The target was a carbonic anhydrase from Sordariomyceta.

Target sequence: MPSSPTVQELLKRNAQSAKNHEPIPTLTEISQLPAEQQLPMPKWFIVSCCDNRIDPFEILGLEKWDAVVVRSCAGRIAPQMQNLLFLDNVLHFTDVMIMHHTDCSAELFKNDDLRDILKERAPEESATIEELRLPGFDE

Starting minibinder sequence: MKIIEIFIKDPKSGLPIALRIIKPKEIRKLLKNDLKKLKEVLEYVDSLSKIKYPKDKDFYIIIITN

A model of the two together, with the target as the first chain:
Amino acid sequence: MPSSPTVQELLKRNAQSAKNHEPIPTLTEISQLPAEQQLPMPKWFIVSCCDNRIDPFEILGLEKWDAVVVRSCAGRIAPQMQNLLFLDNVLHFTDVMIMHHTDCSAELFKNDDLRDILKERAPEESATIEELRLPGFDE
Amino acid sequence: MKIIEIFIKDPKSGLPIALRIIKPKEIRKLLKNDLKKLKEVLEYVDSLSKIKYPKDKDFYIIIITN
Repeated sequence: MPSSPTVQELLKRNAQSAKNHEPIPTLTEISQLPAEQQLPMPKWFIVSCCDNRIDPFEILGLEKWDAVVVRSCAGRIAPQMQNLLFLDNVLHFTDVMIMHHTDCSAELFKNDDLRDILKERAPEESATIEELRLPGFDE
Repeated sequence: MKIIEIFIKDPKSGLPIALRIIKPKEIRKLLKNDLKKLKEVLEYVDSLSKIKYPKDKDFYIIIITN
């Protein structure tokens, strides 16, 4: 049965992928392009669940420059507020999308059960653990 | 704030997917006026993830105004 890859295996995969790599200009190079040669700027900001079954590029047939995609547990956008504000100032998005799915682990695992586990491991951190913003649906 | 809700199925896994779409102009307006309100709005959008996907539909659009 295949095991999960080691770092060395991932580096081998990177070396193989690099043989087909097409150069991508740096941001400085892009800033110097004439207007008619400007690269498309992503206009969608998408937050999706990090579940491996969910891939926004595959689900929506996205091309490389269509969107900035951020993954988070349960597809929560509130924890991404800083990223959204920063990138919107740079890219001026036309749309923001939140992608959720059924059978999400956040439905099965409750935040309070996790807090109990964490407090058992590190009781001296209990106040910090109570204040954690967690993705479960019990809050 | 206007939220466009679209339900689709992932063609590969068959899992129901909810797409919630917000226009950034509403976010930018809240940013200028009240960051606390912006956070509350984003938390409201996150609460919608608890809504079950309708079994009978391949696709439909719901518009939610807040």

All structures and binding effects described here were computed, and none was measured.

The first design made the substitutions K39L+L42R in the binder's second helix. Lys39 had sat near the target's like-charged Arg133, while Leu42 rested against the target's Ile77, Ala78 and Met81. The pair was predicted to impair binding severely, and no reliable bound structure emerged. Pushing a charged arginine into a nonpolar patch was a plausible cause, though the substitutions were not tested separately.

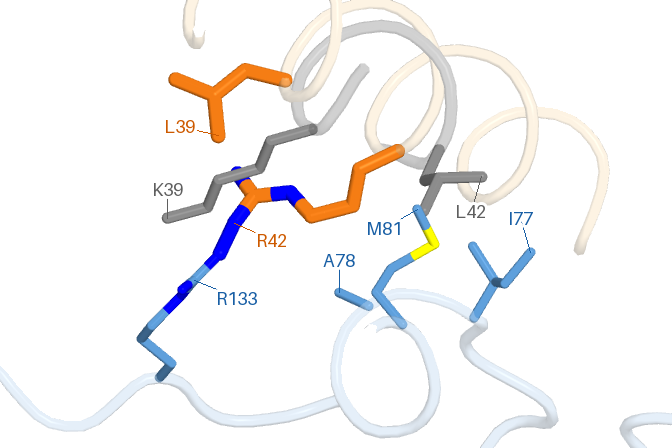
K39L+L42R near the target's Ile77, Ala78, Met81 and Arg133, with old side chains gray, new ones orange and target residues blue. Each close-up shows one of several predicted models, with close polar atoms joined by dashes; the description keeps to bonds found in a majority of the models.

K12L replaced a binder loop lysine that formed a salt bridge with the target's Glu58. With this substitution, predicted affinity was preserved. Leucine still touched Glu58, and the binder's Ile17 traded the target's His101 for Ile54 and Ile59. Either the salt bridge was worth little or the new packing compensated. The starting design remained the current lead.

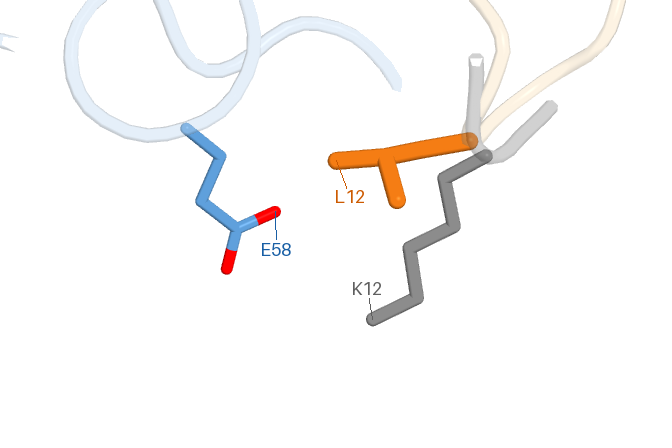
K12L beside the target's Glu58.

L15Y+R20Q altered the binder's second strand, which paired edge to edge with a target strand. Leu15 had leaned on the target's Arg53; Arg20 had hydrogen-bonded to the target's His100 and, backbone to backbone, to Ile98. The change decreased the binder's predicted affinity. The model could not place this design with confidence, so there were no contacts to explain the loss.

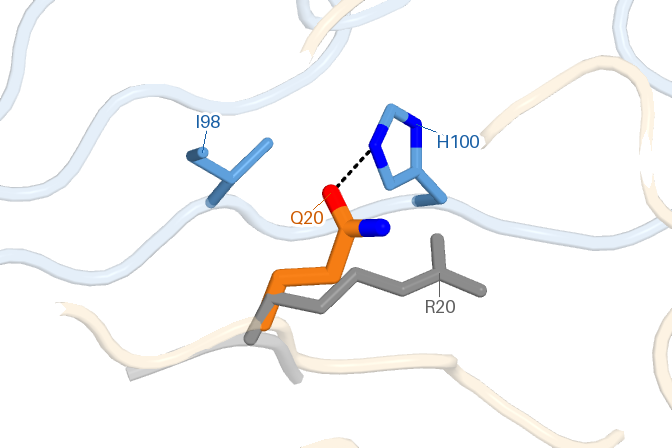
R20Q with the target's Ile98 and His100.

P16N+A18Q lay on the same binder strand, where Pro16 and Ala18 made backbone hydrogen bonds with the target's Thr102 and His100, respectively. If I had to sum up the prediction in a word, it would be "better". Both links survived, Asn16 added a hydrogen bond to Thr102, and Gln18 settled against His100, although the binder's Arg20 lost its bond to that histidine. Replacing proline frees a backbone NH, and glutamine reaches farther than alanine; either could have helped. This design became the current lead.

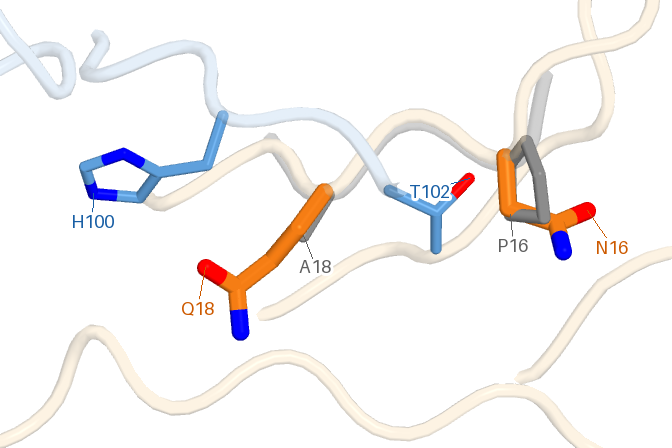
P16N+A18Q facing the target's His100 and Thr102.

R20V shortened a binder arginine that now lay against the target's Ile98 and shared a backbone hydrogen bond with it. The substitution was predicted to improve binding. Valine kept both interactions, while the binder's Val45 regained contact with Ile98 and its Ile22 met the target's Val96. A compact, branched side chain favors strand geometry and may have let its neighbors close in on this nonpolar surface. R20V joined the current lead.

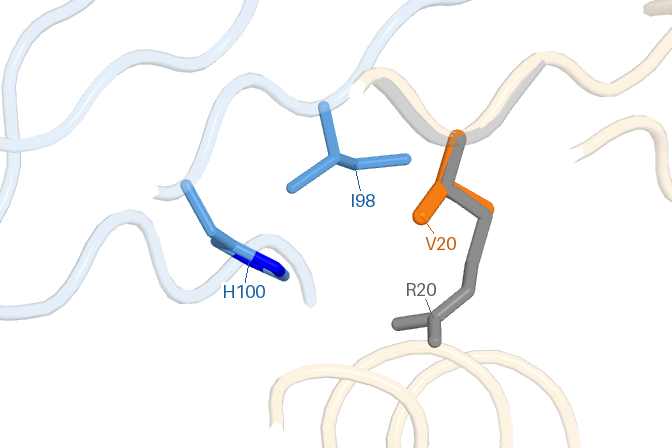
R20V near the target's Ile98 and His100.

E43Q+D46S removed two negative charges from the binder's second helix. Glu43 had formed a salt bridge with the target's Arg133, and Asp46 had touched the target's Arg76 and Ile77 while hydrogen-bonding to the backbone of Ile77 and Ala78. With these substitutions, predicted affinity fell steeply. Gln43 only grazed the target's Glu139, and Ser46 held on to Arg76 alone. A carboxylate is well suited to capping the exposed NH groups at the start of a target helix, so losing Asp46 was a likely cause, though the broken salt bridge could have contributed.

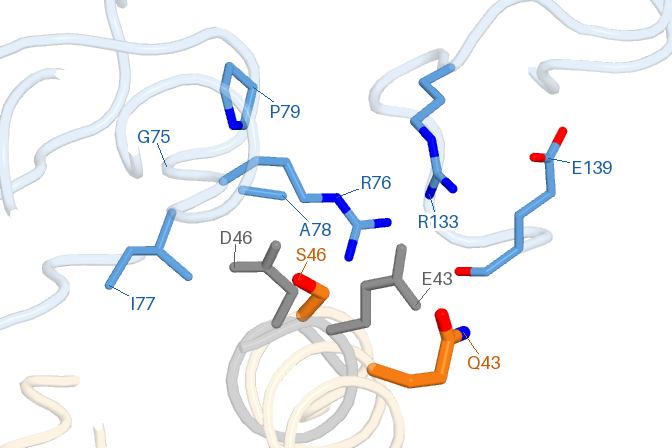
E43Q+D46S around the target's Arg76, Ile77, Ala78, Arg133 and Glu139.

I22L changed a binder strand residue that touched the target's Val96 and paired with its backbone. The swap did not alter the binder's predicted affinity appreciably. Leucine kept those interactions and also reached the target's Ile98, suggesting that either nonpolar shape would serve. The current lead kept isoleucine.

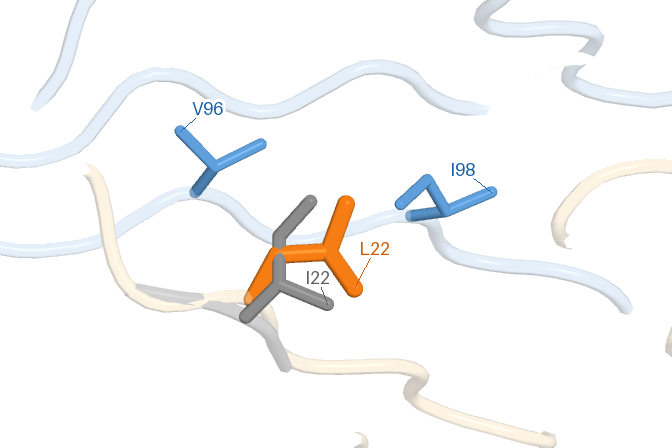
I22L against the target's Val96 and Ile98.

R28E+L38S involved both binder helices. Arg28 had made a salt bridge with the target's Asp88 and a hydrogen bond to the backbone of its Phe93; Leu38 had covered the target's Met81 and Leu85. My summary of the prediction would be "much worse". Glu28 put a negative charge next to Asp88, and Ser38 made no lasting contact with the target. Charge repulsion and lost nonpolar packing were both reasonable explanations.

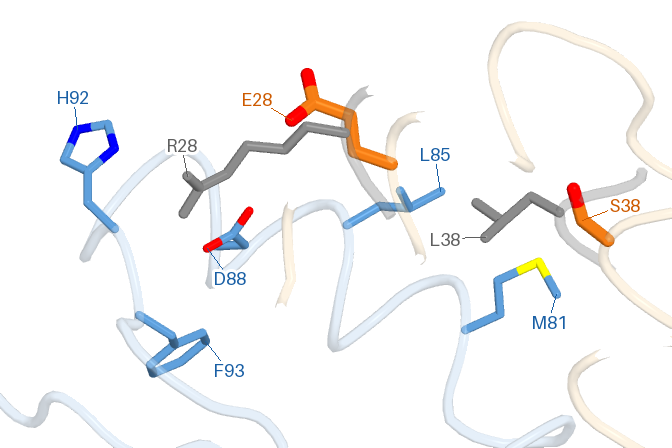
R28E+L38S near the target's Met81, Leu85, Asp88 and Phe93.

R28L+L38I revisited those positions, again replacing the binder arginine that held the target's Asp88 and Phe93 and the leucine over its Met81 and Leu85. This pair was expected to weaken binding greatly. Leu28 merely brushed Leu85 and Asp88, and Ile38, though nonpolar, had no consistent partner on the target. Repulsion was therefore not needed for a large loss. Arginine's polar bonds, leucine's particular shape, or both seemed to matter, and the current lead kept both residues.

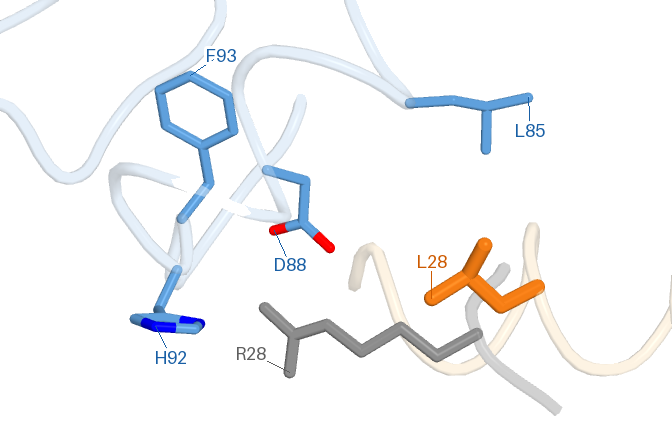
R28L near the target's Leu85, Asp88 and Phe93.

I8T+D10A fell in the binder's first strand, where Ile8 just reached the target's Ile59 and Asp10 lay against it. When these substitutions were made, modelled affinity slipped. Thr8 had no stable target contact, but Ala10 still touched Ile59, as did the binder's Pro11 and Ile17. The contacts offered no clear explanation for the decline.

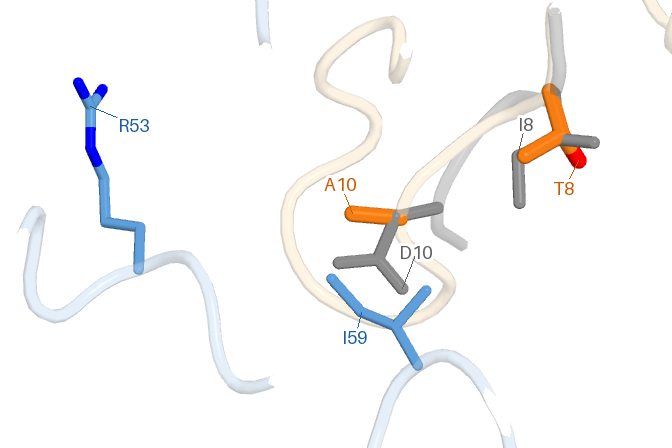
I8T+D10A near the target's Arg53 and Ile59.

L42F+S49G returned to the binder's second helix. Leu42 had filled the target patch of Ile77, Ala78 and Met81, while Ser49 hydrogen-bonded to the target's Arg76 and touched its His100. The change increased the binder's predicted affinity. Phe42 met the same patch, Gly49 made a backbone hydrogen bond to His100, and the binder's Asp46 exchanged a backbone hydrogen bond with Arg76 for a salt bridge. The ring may have filled the patch more fully, or glycine may have allowed a closer approach. Both substitutions entered the current lead.

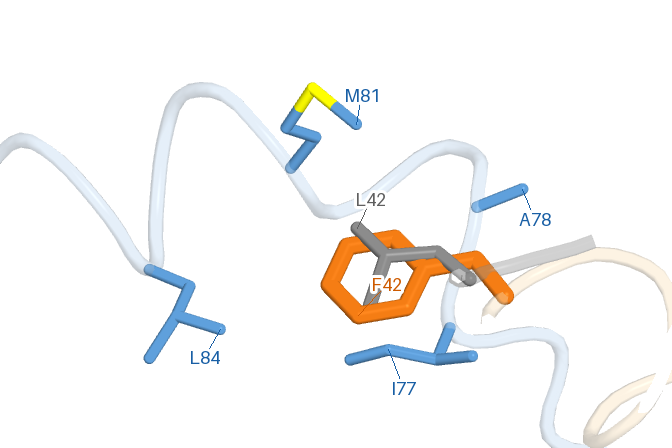
L42F against the target's Ile77, Ala78 and Met81.

L15N, made alone, replaced the binder leucine that lay along the target's Arg53. In a word, the prediction was "worse". Asparagine made only glancing contacts with the target's Arg53, Ile54, His101, Thr102 and Asp103. Leucine's shape probably fitted the nonpolar stem of the arginine more snugly than a small amide did.

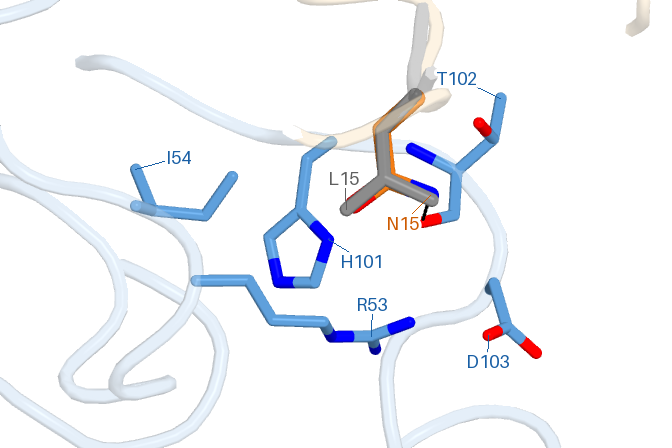
L15N among the target's Arg53, Ile54, His101, Thr102 and Asp103.

I21V trimmed one carbon from a binder strand residue that touched the target's Trp44 and Met97. It made no real difference to predicted binding. Valine kept Trp44 and gave up Met97, so that particular contact appeared dispensable. The current lead was unchanged.

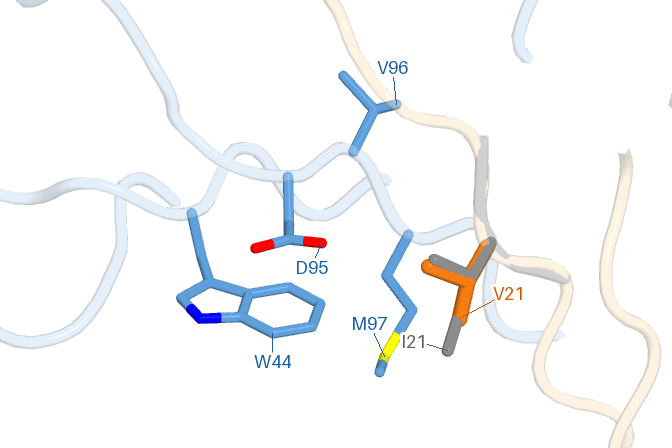
I21V near the target's Trp44 and Met97.

K12N+L19V combined substitutions in the binder's loop and second strand. Lys12 had been ion-paired with the target's Glu58, and Leu19 had spanned the target's Met97 and Met99. With this pair, expected affinity dropped. Asn12 still hydrogen-bonded to Glu58, but Val19 no longer reached Met99, and the binder's Ile21 lost Met97. Since K12L had shed the salt bridge without apparent cost, thinner packing over the methionines was the likelier explanation, though L19V was not tested alone.

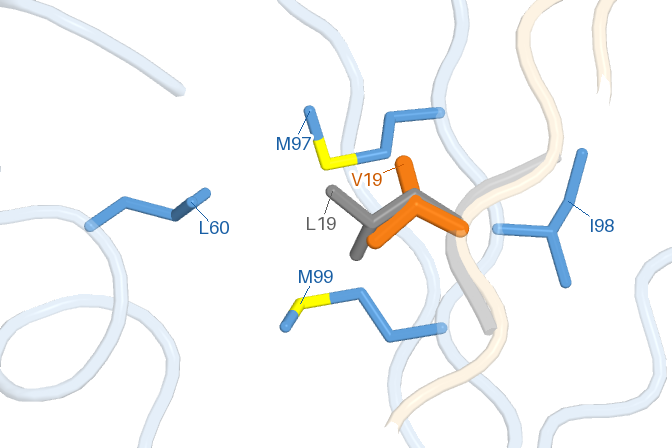
L19V near the target's Met97 and Met99.

P24A sat at the start of the binder's first helix, where proline touched the target's Phe93, Thr94, Asp95 and Val96. The substitution raised the binder's predicted affinity. Alanine touched only Phe93 and Thr94, but it gained a backbone-to-backbone hydrogen bond with Thr94. Proline has no amide hydrogen to donate, so removing it probably let the backbone pairing extend, outweighing the lost packing. P24A was carried into the current lead.

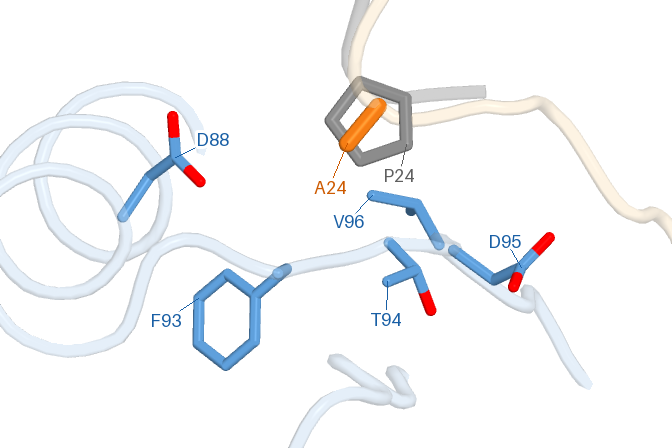
P24A beside the target's Phe93, Thr94, Asp95 and Val96.

K50L changed a binder loop lysine that lay against the target's Glu107 and Phe137. My one-word reading of the prediction would be "neutral". Leucine touched the same residues, suggesting that lysine had contributed through its hydrocarbon stem more than its charge. The current lead retained Lys50.

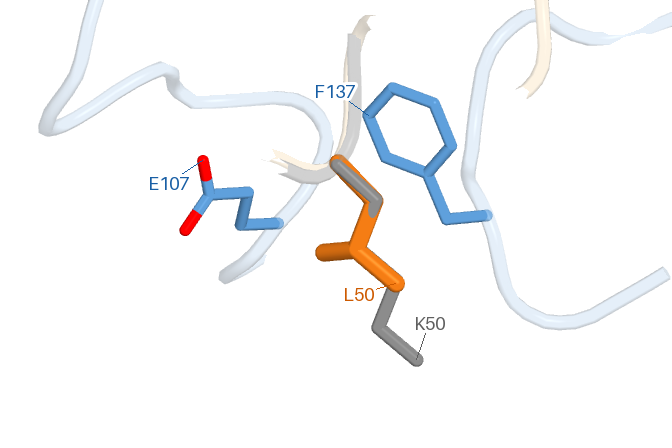
K50L with the target's Glu107 and Phe137.

V20R restored the binder's original arginine in place of a valine whose backbone paired with the target's Ile98. The reversal was predicted to impair binding. Arginine kept that pairing and touched Ile98, but the binder's Val45 lost Ile98, its Gln18 stopped packing against the target's His100, and its Asp46 lost the salt bridge to the target's Arg76. This mirrored R20V and supported the inference that a long side chain here disturbed its neighbors.

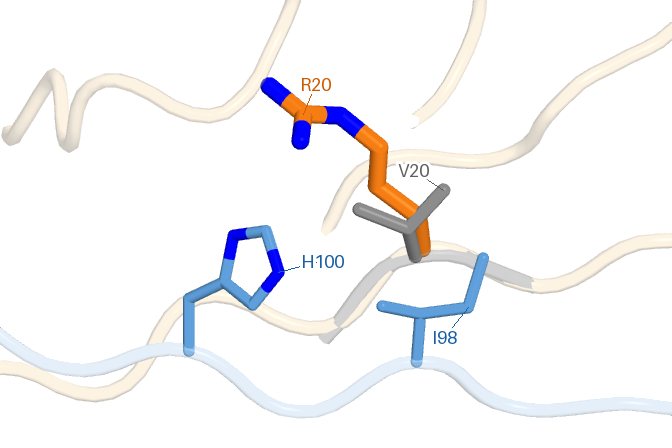
V20R near the target's Ile98 and His100.

F42W enlarged the binder's aromatic ring over the target's Ile77, Ala78 and Met81. With tryptophan there, computed affinity plunged. Of those residues, Trp42 retained only Met81, and distant contacts shifted too, including the loss of the hydrogen bond from the binder's Gln18 to the target's His100. The double ring was probably too bulky for the patch and displaced the binder.

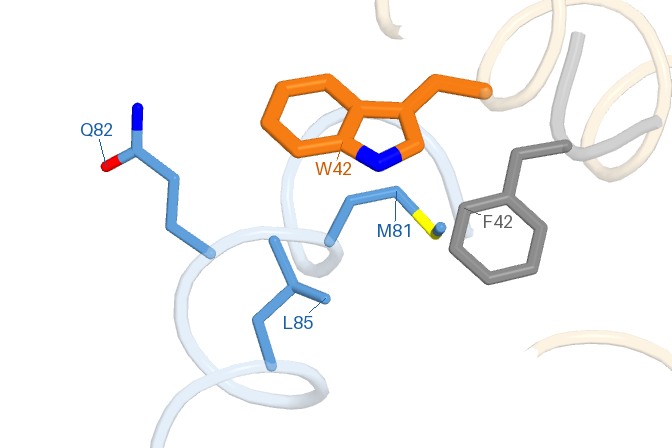
F42W near the target's Met81, Gln82 and Leu85, with the old binder laid onto the new pose.

L15Q+F42V replaced the binder leucine on the target's Arg53 and the phenylalanine on its Ile77, Ala78 and Met81. The change lowered the binder's predicted affinity. Gln15 touched the target's Arg53, Ile54 and His101 and hydrogen-bonded to the histidine, but Val42 fell short of Ile77, and the binder's Asn16 lost a hydrogen bond to the target's Thr102. Valine may have underfilled the patch, or the amide may have been a poor stand-in for leucine, as with L15N.

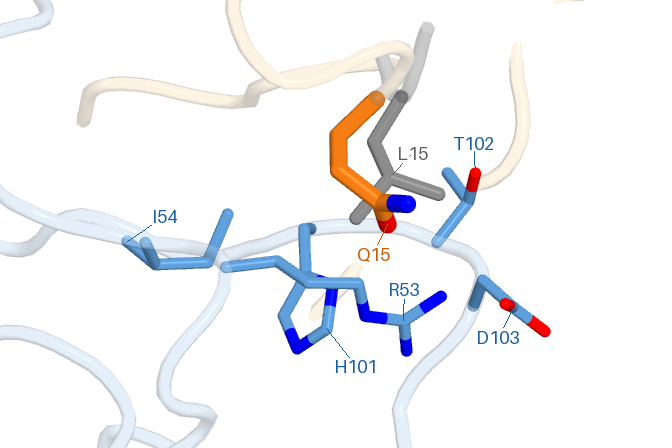
L15Q among the target's Arg53, Ile54, His101, Thr102 and Asp103.

The best design overall carried P16N+A18Q+R20V+P24A+L42F+S49G. It was predicted to bind far better than the starting design, with a confidently modelled interface.

Final minibinder sequence: MKIIEIFIKDPKSGLNIQLVIIKAKEIRKLLKNDLKKLKEVFEYVDSLGKIKYPKDKDFYIIIITN

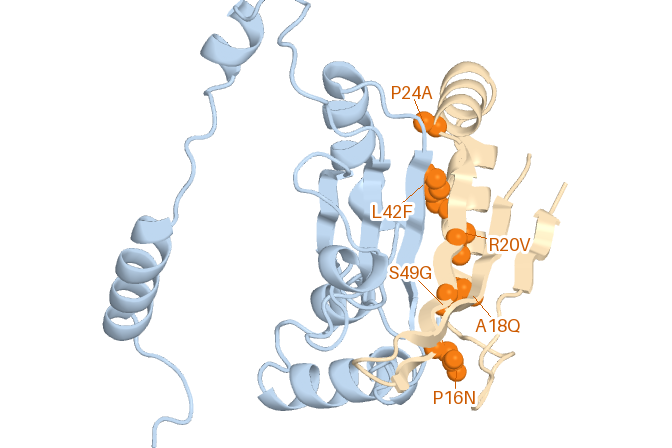
The final complex, with the target pale blue, the binder pale orange and side chains that differ from the start shown as orange spheres.

For this target, the predictions favored a binder strand whose positions 16, 18, 20, 22 and 24 paired with the target's backbone from Thr102 to Thr94. They preferred asparagine and glutamine at 16 and 18, tested only together, valine over arginine at 20, and alanine over proline at 24. Leucine fared best at binder position 15, against the target's Arg53, and seemed preferable at 19, over the target's Met97 and Met99. Binder positions 12, 21, 22 and 50 each tolerated the aliphatic replacement tried.

On the binder's helices, the predictions favored phenylalanine at 42, accompanied by glycine at 49, to cover the target's Ile77, Ala78 and Met81. They also favored keeping the binder's Arg28 opposite the target's Asp88, Leu38 on its Met81, and Asp46 at the start of the target helix beside Arg76, although each was changed only as part of a pair. The things to avoid were tryptophan at 42, probably also charge or a small side chain there, a small amide at 15, and the loss of the charged residues that anchored the helices.